# Refining a minibinder against an archaeal helix-turn-helix protein

The target is an archaeal protein containing a helix-turn-helix type 11 domain, and the sequence used here may be only one domain of it.

Target sequence: MLISIKMNVETKLKIFGMINENDLIGLSIRSIMRKSGLPKSTIQDYVRGLENVGKIKRIIRRGKRYYVGSAHYIK

The starting design is a helical minibinder of 71 residues: MSFEEIAQELAKEQGRRINMKEAAEKVEDLLRERGASEEAIRGASSLKSMPNIPLNKFKAYLDLIAELAAQ

The site runs along the target helix that spans Val9 to Glu21, with the flanking loop residues Asn8, Asn22 and Asp23. It also takes in the target's Leu50, Ala71 and His72, which lie in helices, and Lys55, in a loop.

All structures and binding effects described here are computed, not measured. Each variant is made from the template, the best design so far, and compared with it. The first template is the starting design, which the model cannot place on the target with confidence.

## Histidine in place of Gly43, isoleucine in place of Gln71

With histidine in place of Gly43 and isoleucine in place of Gln71, the binder is predicted to hold the target less tightly. The first mutation adds a ring to the binder's helix 3, and the second makes its last residue hydrophobic. Neither design has a reliable pose, so contacts cannot explain the decline, and both mutations are dropped.

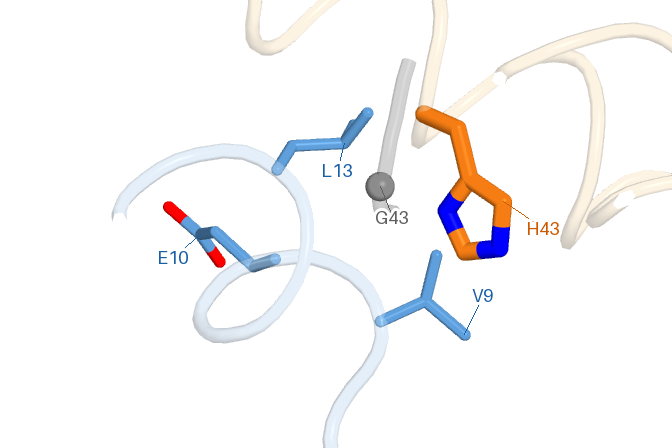
Histidine in place of binder Gly43 is shown with target Val9, Glu10 and Leu13, with the old residue in gray, the new side chain in orange and the target's residues in blue. These views use one predicted model apiece and draw its polar contacts as dashes; the text goes by what most predictions agree on, which may be fewer bonds.

## Phenylalanine in place of Tyr61

For phenylalanine in place of Tyr61, the computed trend in binding is flat. This mutation in helix 4 removes a hydroxyl group and keeps the aromatic ring. The binder's placement remains uncertain, so the result says little about what the ring might touch. The template stays as it is.

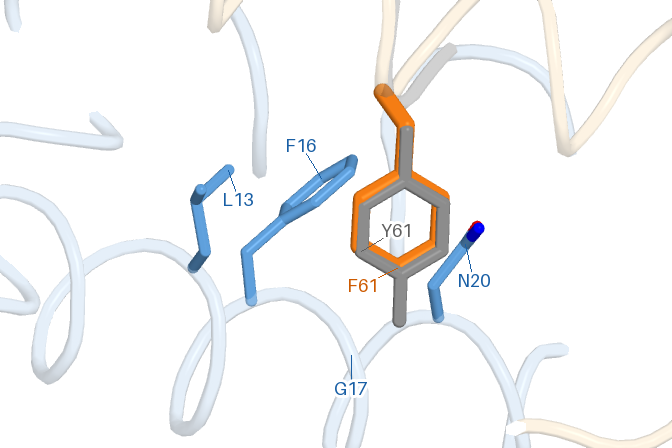
Phenylalanine in place of binder Tyr61 is shown with target Leu13, Phe16, Gly17 and Asn20.

## Alanine in place of Lys57

Consider alanine in place of Lys57. It weakens predicted binding. Helix 4 loses a long, positively charged side chain able to form salt bridges and hydrogen bonds, but without a dependable pose the loss cannot be traced to a particular partner. Lysine is retained.

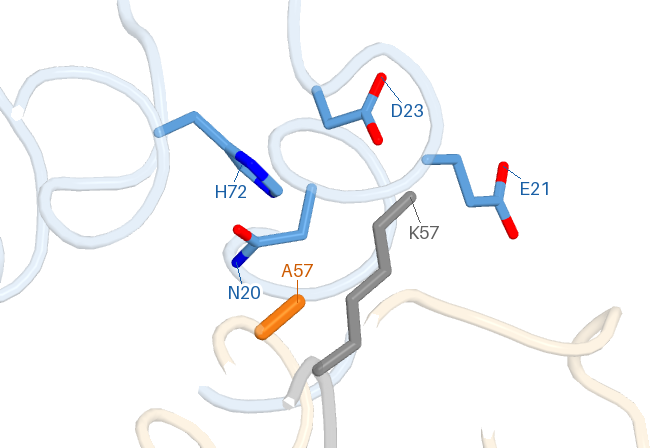
Alanine in place of binder Lys57 is shown with target Asn20, Glu21, Asp23 and His72.

## Phenylalanine in place of Ala44

The variant with phenylalanine in place of Ala44 probably binds more loosely than the template, according to the model. A large ring replaces a methyl group in helix 3. Crowding is conceivable, but the complex is too uncertain to show it, and alanine stays.

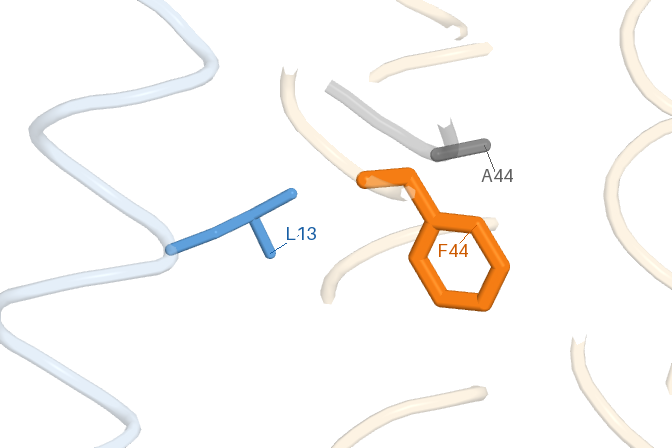
Phenylalanine in place of binder Ala44 is shown with target Leu13.

## Histidine in place of Asn56

With histidine in place of Asn56, predicted affinity stays about the same. Both side chains can form hydrogen bonds, but the asparagine in helix 4 has no reliable placement, and the histidine finds no consistent partner on the target. The mutation is not carried forward.

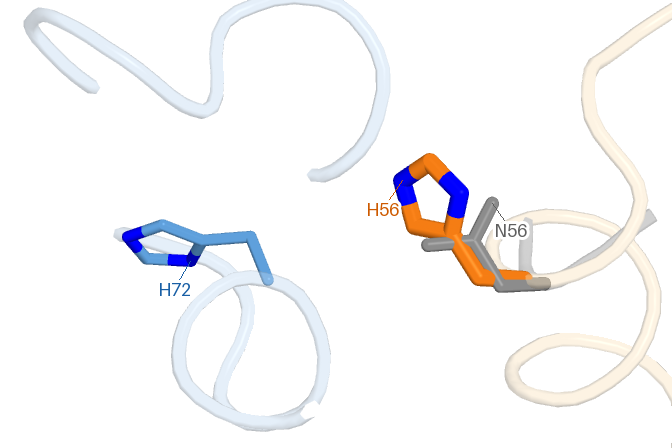
Histidine in place of binder Asn56 is shown with target His72.

## Valine in place of Ile65, glutamine in place of Leu68

The calculations indicate that valine in place of Ile65, together with glutamine in place of Leu68, is roughly neutral toward complex formation. Both mutations reduce the hydrophobic surface of helix 4. Since neither design docks convincingly, this does not show that the positions are dispensable. The template is unchanged.

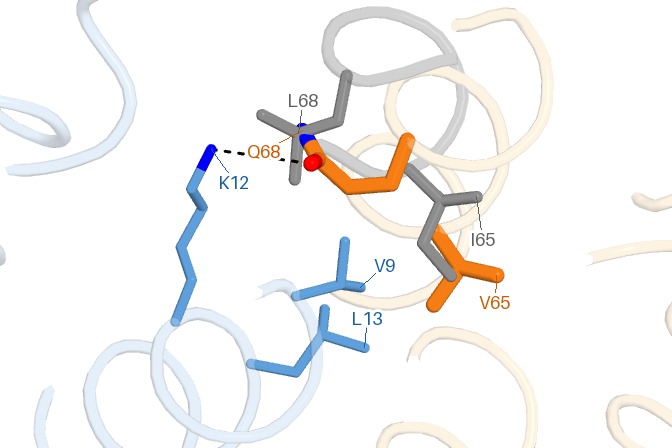
Valine in place of binder Ile65 and glutamine in place of Leu68 are shown with target Val9, Lys12 and Leu13.

## Glutamine in place of Leu47

With glutamine in place of Leu47, the modelled binder appears to grip the target far more tightly. The design now settles into a defined pose, in which this helix 3 residue lightly brushes the target's Leu13, Lys14 and Gly17.

Such light contacts do not by themselves explain so large a gain. One possibility lies in the target's Gly17: having no side chain, glycine leaves the neighboring backbone accessible, and an amide can hydrogen bond to backbone where leucine cannot. This variant becomes the template.

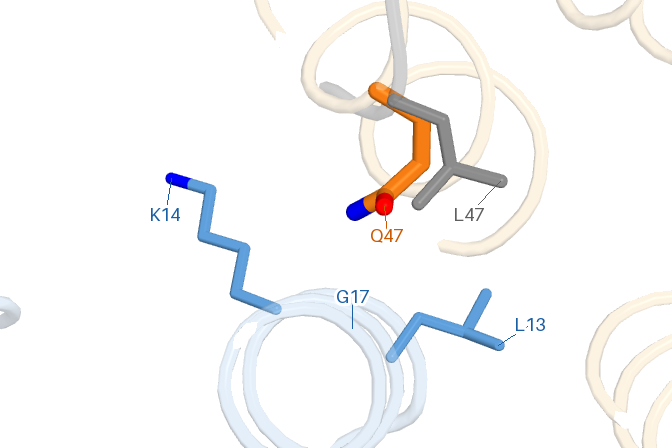
Glutamine in place of binder Leu47 is shown with target Leu13, Lys14 and Gly17, with the old binder laid onto the new pose.

## Leucine in place of Ala40

For leucine in place of Ala40, the computed trend in binding is upward. The alanine, in helix 3, only grazes the target's Val9 and Leu13, whereas leucine packs against Val9. The longer side chain probably closes a gap and buries hydrophobic surface that a methyl group can hardly reach. Leu40 joins Gln47 in the template.

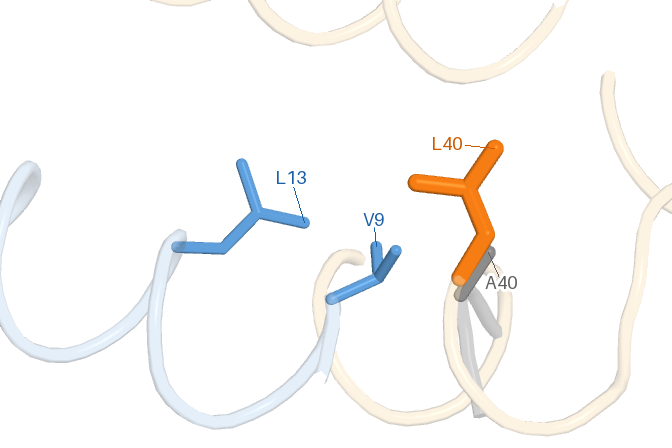
Leucine in place of binder Ala40 is shown with target Val9 and Leu13.

## Lysine in place of Tyr61

Now take lysine in place of Tyr61. It lowers predicted affinity. The tyrosine rests against the target's Phe16, while lysine makes only glancing contact with Phe16 and Gly17. The binder's Leu64 gains packing with target Leu50, but in a binder loop Met50 loses its packing with target Gly17 and Glu21, and Pro51 comes away from Glu21.

A flexible, charged chain is probably a poor substitute for a ring beside Phe16, and the disturbance seems to spread across the interface. Tyrosine is kept.

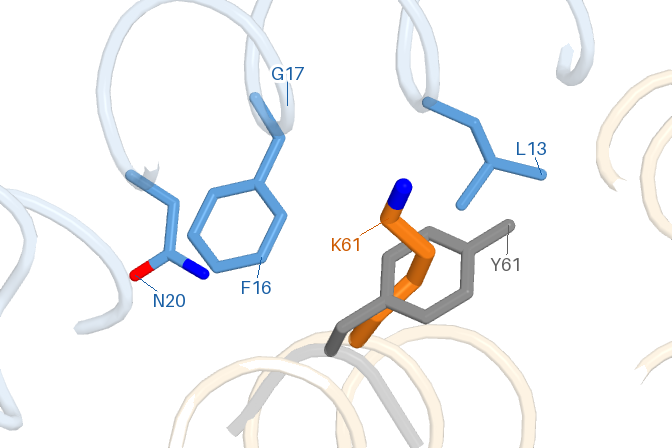
Lysine in place of binder Tyr61 is shown with target Leu13, Phe16, Gly17 and Asn20.

## Leucine in place of Glu39, phenylalanine in place of Leu40

The variant with leucine in place of Glu39 and phenylalanine in place of Leu40 is expected to bind far more loosely than the template. In the template's helix 3, Glu39 lies against the target's Asn8 and Val9, and Leu40 against Val9. After the mutations, the model can no longer position the binder reliably.

The ring may be too bulky, or the glutamate may be needed beside the polar Asn8. The two effects cannot be separated, and neither mutation is kept.

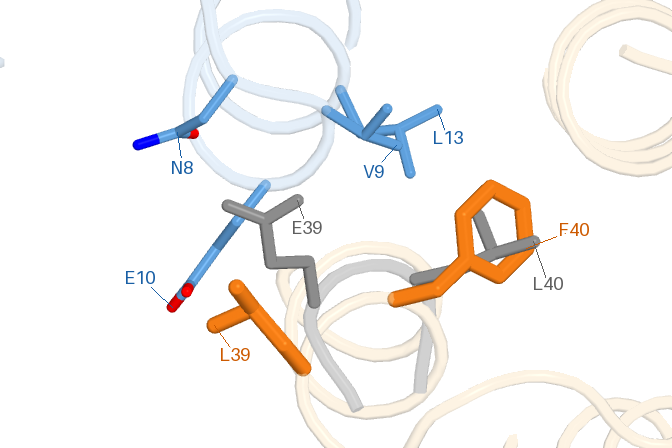
Leucine in place of binder Glu39 and phenylalanine in place of Leu40 are shown with target Asn8, Val9, Glu10 and Leu13.

## Phenylalanine in place of Tyr61 and of Leu64

With phenylalanine in place of both Tyr61 and Leu64, predicted affinity goes up. Phe61 packs against the target's Phe16, as tyrosine does. Further along helix 4, Leu64 touches target Leu13, Phe16 and Lys55, and Phe64 keeps these partners while also reaching Lys12 and Leu50. The binder's Leu68 loses its packing with target Val9.

The broader ring at position 64 plausibly fills a patch lined by hydrophobic residues and the nonpolar stems of lysines. The credit cannot be assigned firmly, however, because Phe61 alone has been tested only in a design without a defined pose. Both mutations enter the template.

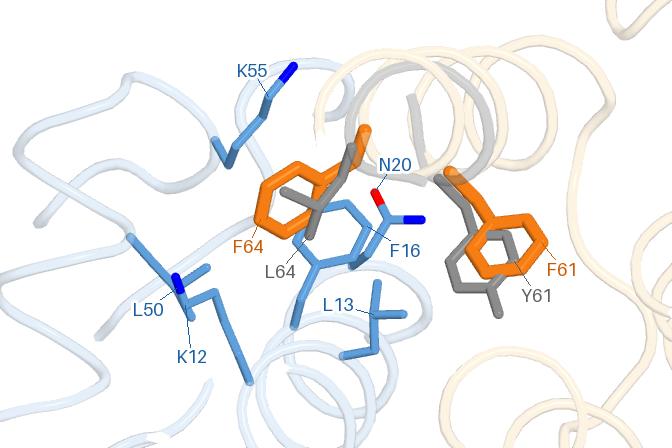
Phenylalanines in place of binder Tyr61 and Leu64 are shown with target Lys12, Leu13, Phe16, Asn20, Leu50 and Lys55.

## Valine in place of Phe64

The calculations indicate that valine in place of Phe64 disfavors complex formation. Valine still meets the target's Phe16 and Lys55 but no longer packs with Lys12, Leu13 or Leu50. Both side chains are hydrophobic, so this single mutation suggests that size and reach matter here, although valine's lower preference for helices may also contribute. Phe64 stays.

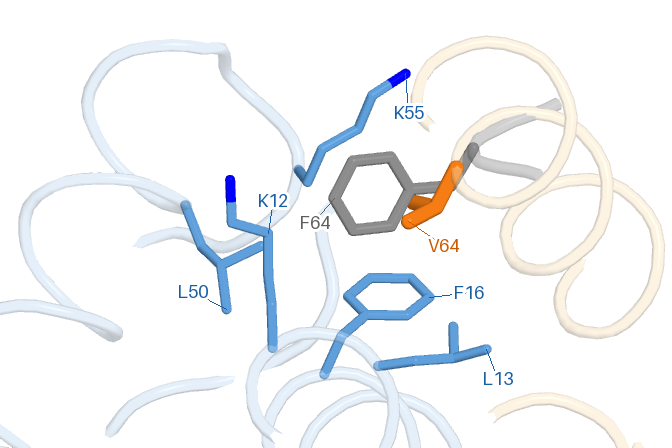
Valine in place of binder Phe64 is shown with target Lys12, Leu13, Phe16, Leu50 and Lys55.

## Alanine in place of Leu40, leucine in place of Gln47

With alanine in place of Leu40 and leucine in place of Gln47, the modelled binder appears to hold the target far less tightly. Both positions revert to their starting residues. Ala40 makes no lasting contact where leucine packs on target Val9. In the current template, Gln47 hydrogen bonds to the backbone of target Leu13, which Leu47 merely grazes.

The pose shifts as well. The binder's Ser46 moves from target Lys14 to Glu10, its Met50 moves from Gly17 and Glu21 to Leu13, and its Arg42 picks up Val9. Helix 3 seems to slide along the target once both the packing and the directional hydrogen bond are gone. This agrees with the earlier single mutations at each position, and the template keeps Leu40 and Gln47.

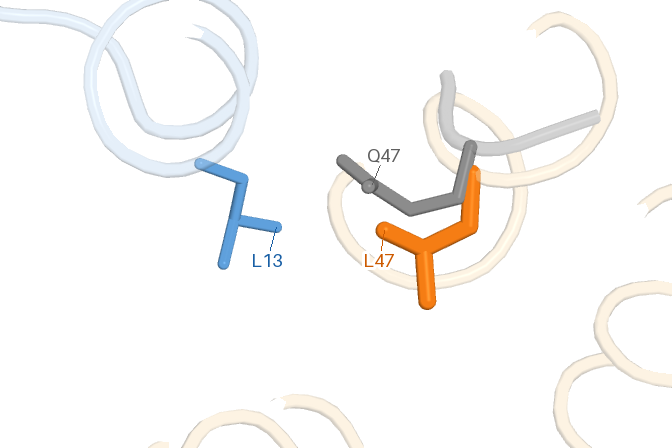
Leucine in place of binder Gln47 is shown with target Leu13, with the old binder laid onto the new pose.

## Arginine in place of Glu67

For arginine in place of Glu67, the computed trend in binding is downward. The glutamate, in helix 4, forms a salt bridge with the target's Lys55. Arginine packs against that lysine but brings a positive charge close to another. The binder's Asp63 forms a salt bridge with Lys55 instead, which apparently does not make up for the repulsion. Glutamate is retained.

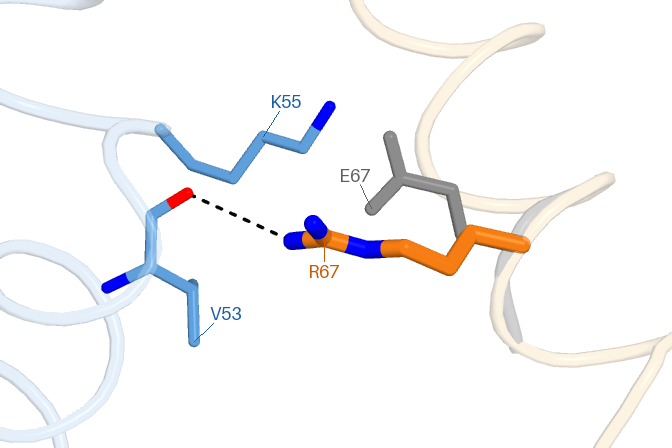
Arginine in place of binder Glu67 is shown with target Val53 and Lys55.

## Arginine in place of Leu40

Consider arginine in place of Leu40. It sharply weakens predicted binding. The template's leucine packs against target Val9, while the variant has no trustworthy pose. A long, charged side chain probably suits this nonpolar spot poorly. Together with the results for alanine and, less directly, phenylalanine, this points to a medium-sized aliphatic residue, and Leu40 stays.

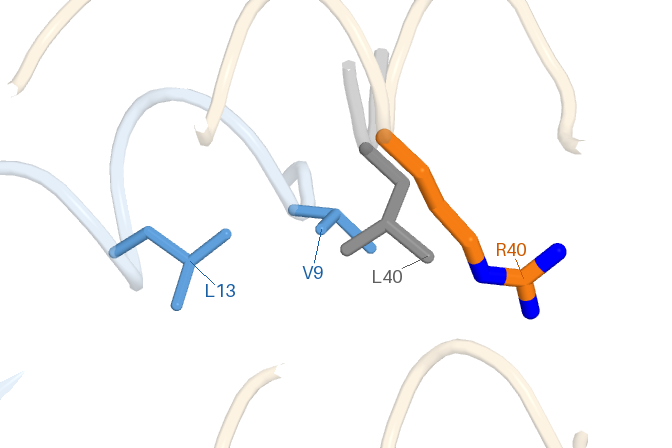
Arginine in place of binder Leu40 is shown with target Val9 and Leu13.

## Methionine in place of Ala44, phenylalanine in place of Leu68

The variant with methionine in place of Ala44 and phenylalanine in place of Leu68 is predicted to bind far more loosely than the template. Met44, like the alanine, only skims the target's Leu13. In helix 4, Leu68 packs on Leu13, whereas Phe68 lies against Val9 and Lys12, and the binder's Phe61 gains contact with Leu13.

Helix 3 suffers wider losses. Arg42 no longer packs on target Glu10, Ser46 leaves Lys14, and Gln47 loses its hydrogen bond to the Leu13 backbone. The added bulk may pry this helix from its seat, though either mutation could be responsible. Both are discarded.

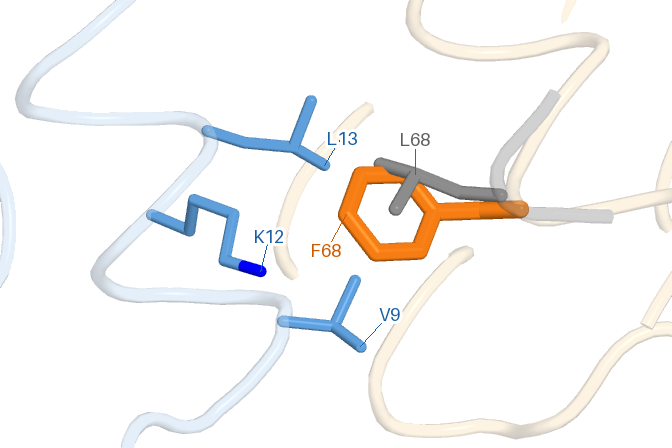
Phenylalanine in place of binder Leu68 is shown with target Val9, Lys12 and Leu13.

## Tyrosine in place of Asp63

With tyrosine in place of Asp63, predicted affinity is essentially unchanged. The aspartate, in helix 4, has only marginal contact with target Lys55, and tyrosine has no persistent contact at all. The position seems peripheral, perhaps because Glu67 already pairs with the lysine. The template is left as it is.

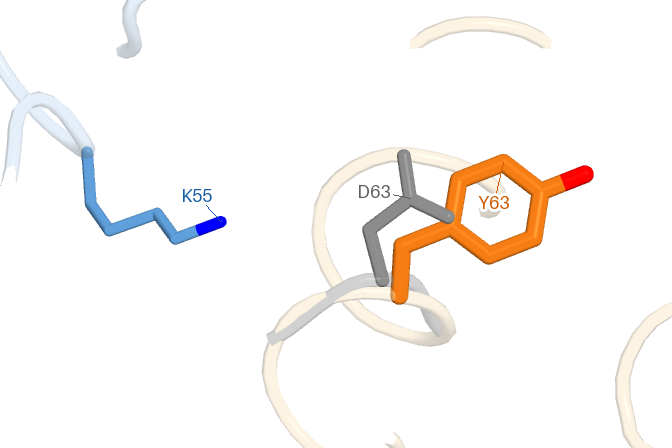
Tyrosine in place of binder Asp63 is shown with target Lys55.

## The resulting design

The best design carries leucine in place of Ala40, glutamine in place of Leu47, and phenylalanine in place of both Tyr61 and Leu64. It has a confidently modelled interface and is predicted to bind far better than the starting design.

Final sequence: MSFEEIAQELAKEQGRRINMKEAAEKVEDLLRERGASEELIRGASSQKSMPNIPLNKFKAFLDFIAELAAQ

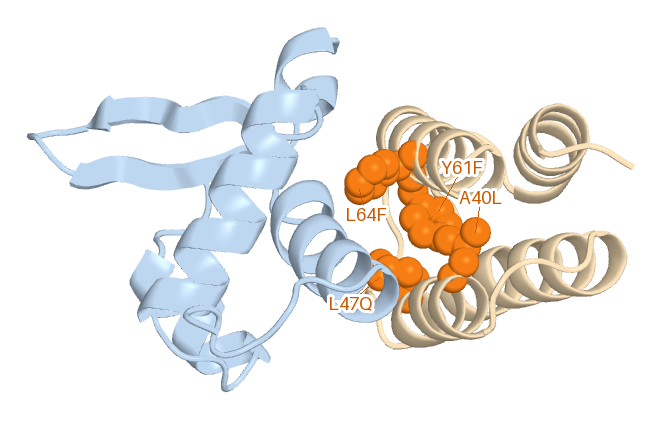
The whole final complex is shown with the target in pale blue, the binder in pale orange and the side chains that differ from the start as orange spheres.

## What this target wants from a binder

On the binder's helix 3, the predictions favor a medium-sized aliphatic residue at position 40, against target Val9, and glutamine at 47, where it hydrogen bonds to the backbone of target Leu13. On helix 4, they favor an aromatic ring at 61, against target Phe16, and a large hydrophobic side chain at 64, spanning target Lys12, Leu13, Phe16, Leu50 and Lys55. An acidic residue at 67 complements that last lysine.

Other modelled contacts are less thoroughly tested. The binder's Ile65 and Leu68 cover target Leu13, its Arg42 forms a salt bridge with Glu10, and its Ser46 rests on Lys14. Its loop residues Met50, Pro51 and Ile53 gather around target Glu21, with Met50 also touching Gly17 and Met18. The binder's Asn56 hydrogen bonds to the backbone of target Ala71. Its Lys57 hydrogen bonds to the backbones of target Asn20 and Asn22 and pairs with Asp23, which may explain why alanine fares worse there.

The predictions disfavor positive charge at binder positions 40, 61 and 67, small side chains at 40, 57 and 64, and leucine at 47. They also advise caution with added bulk at 44, particularly together with a ring at 68, and with leucine at 39 combined with a ring at 40.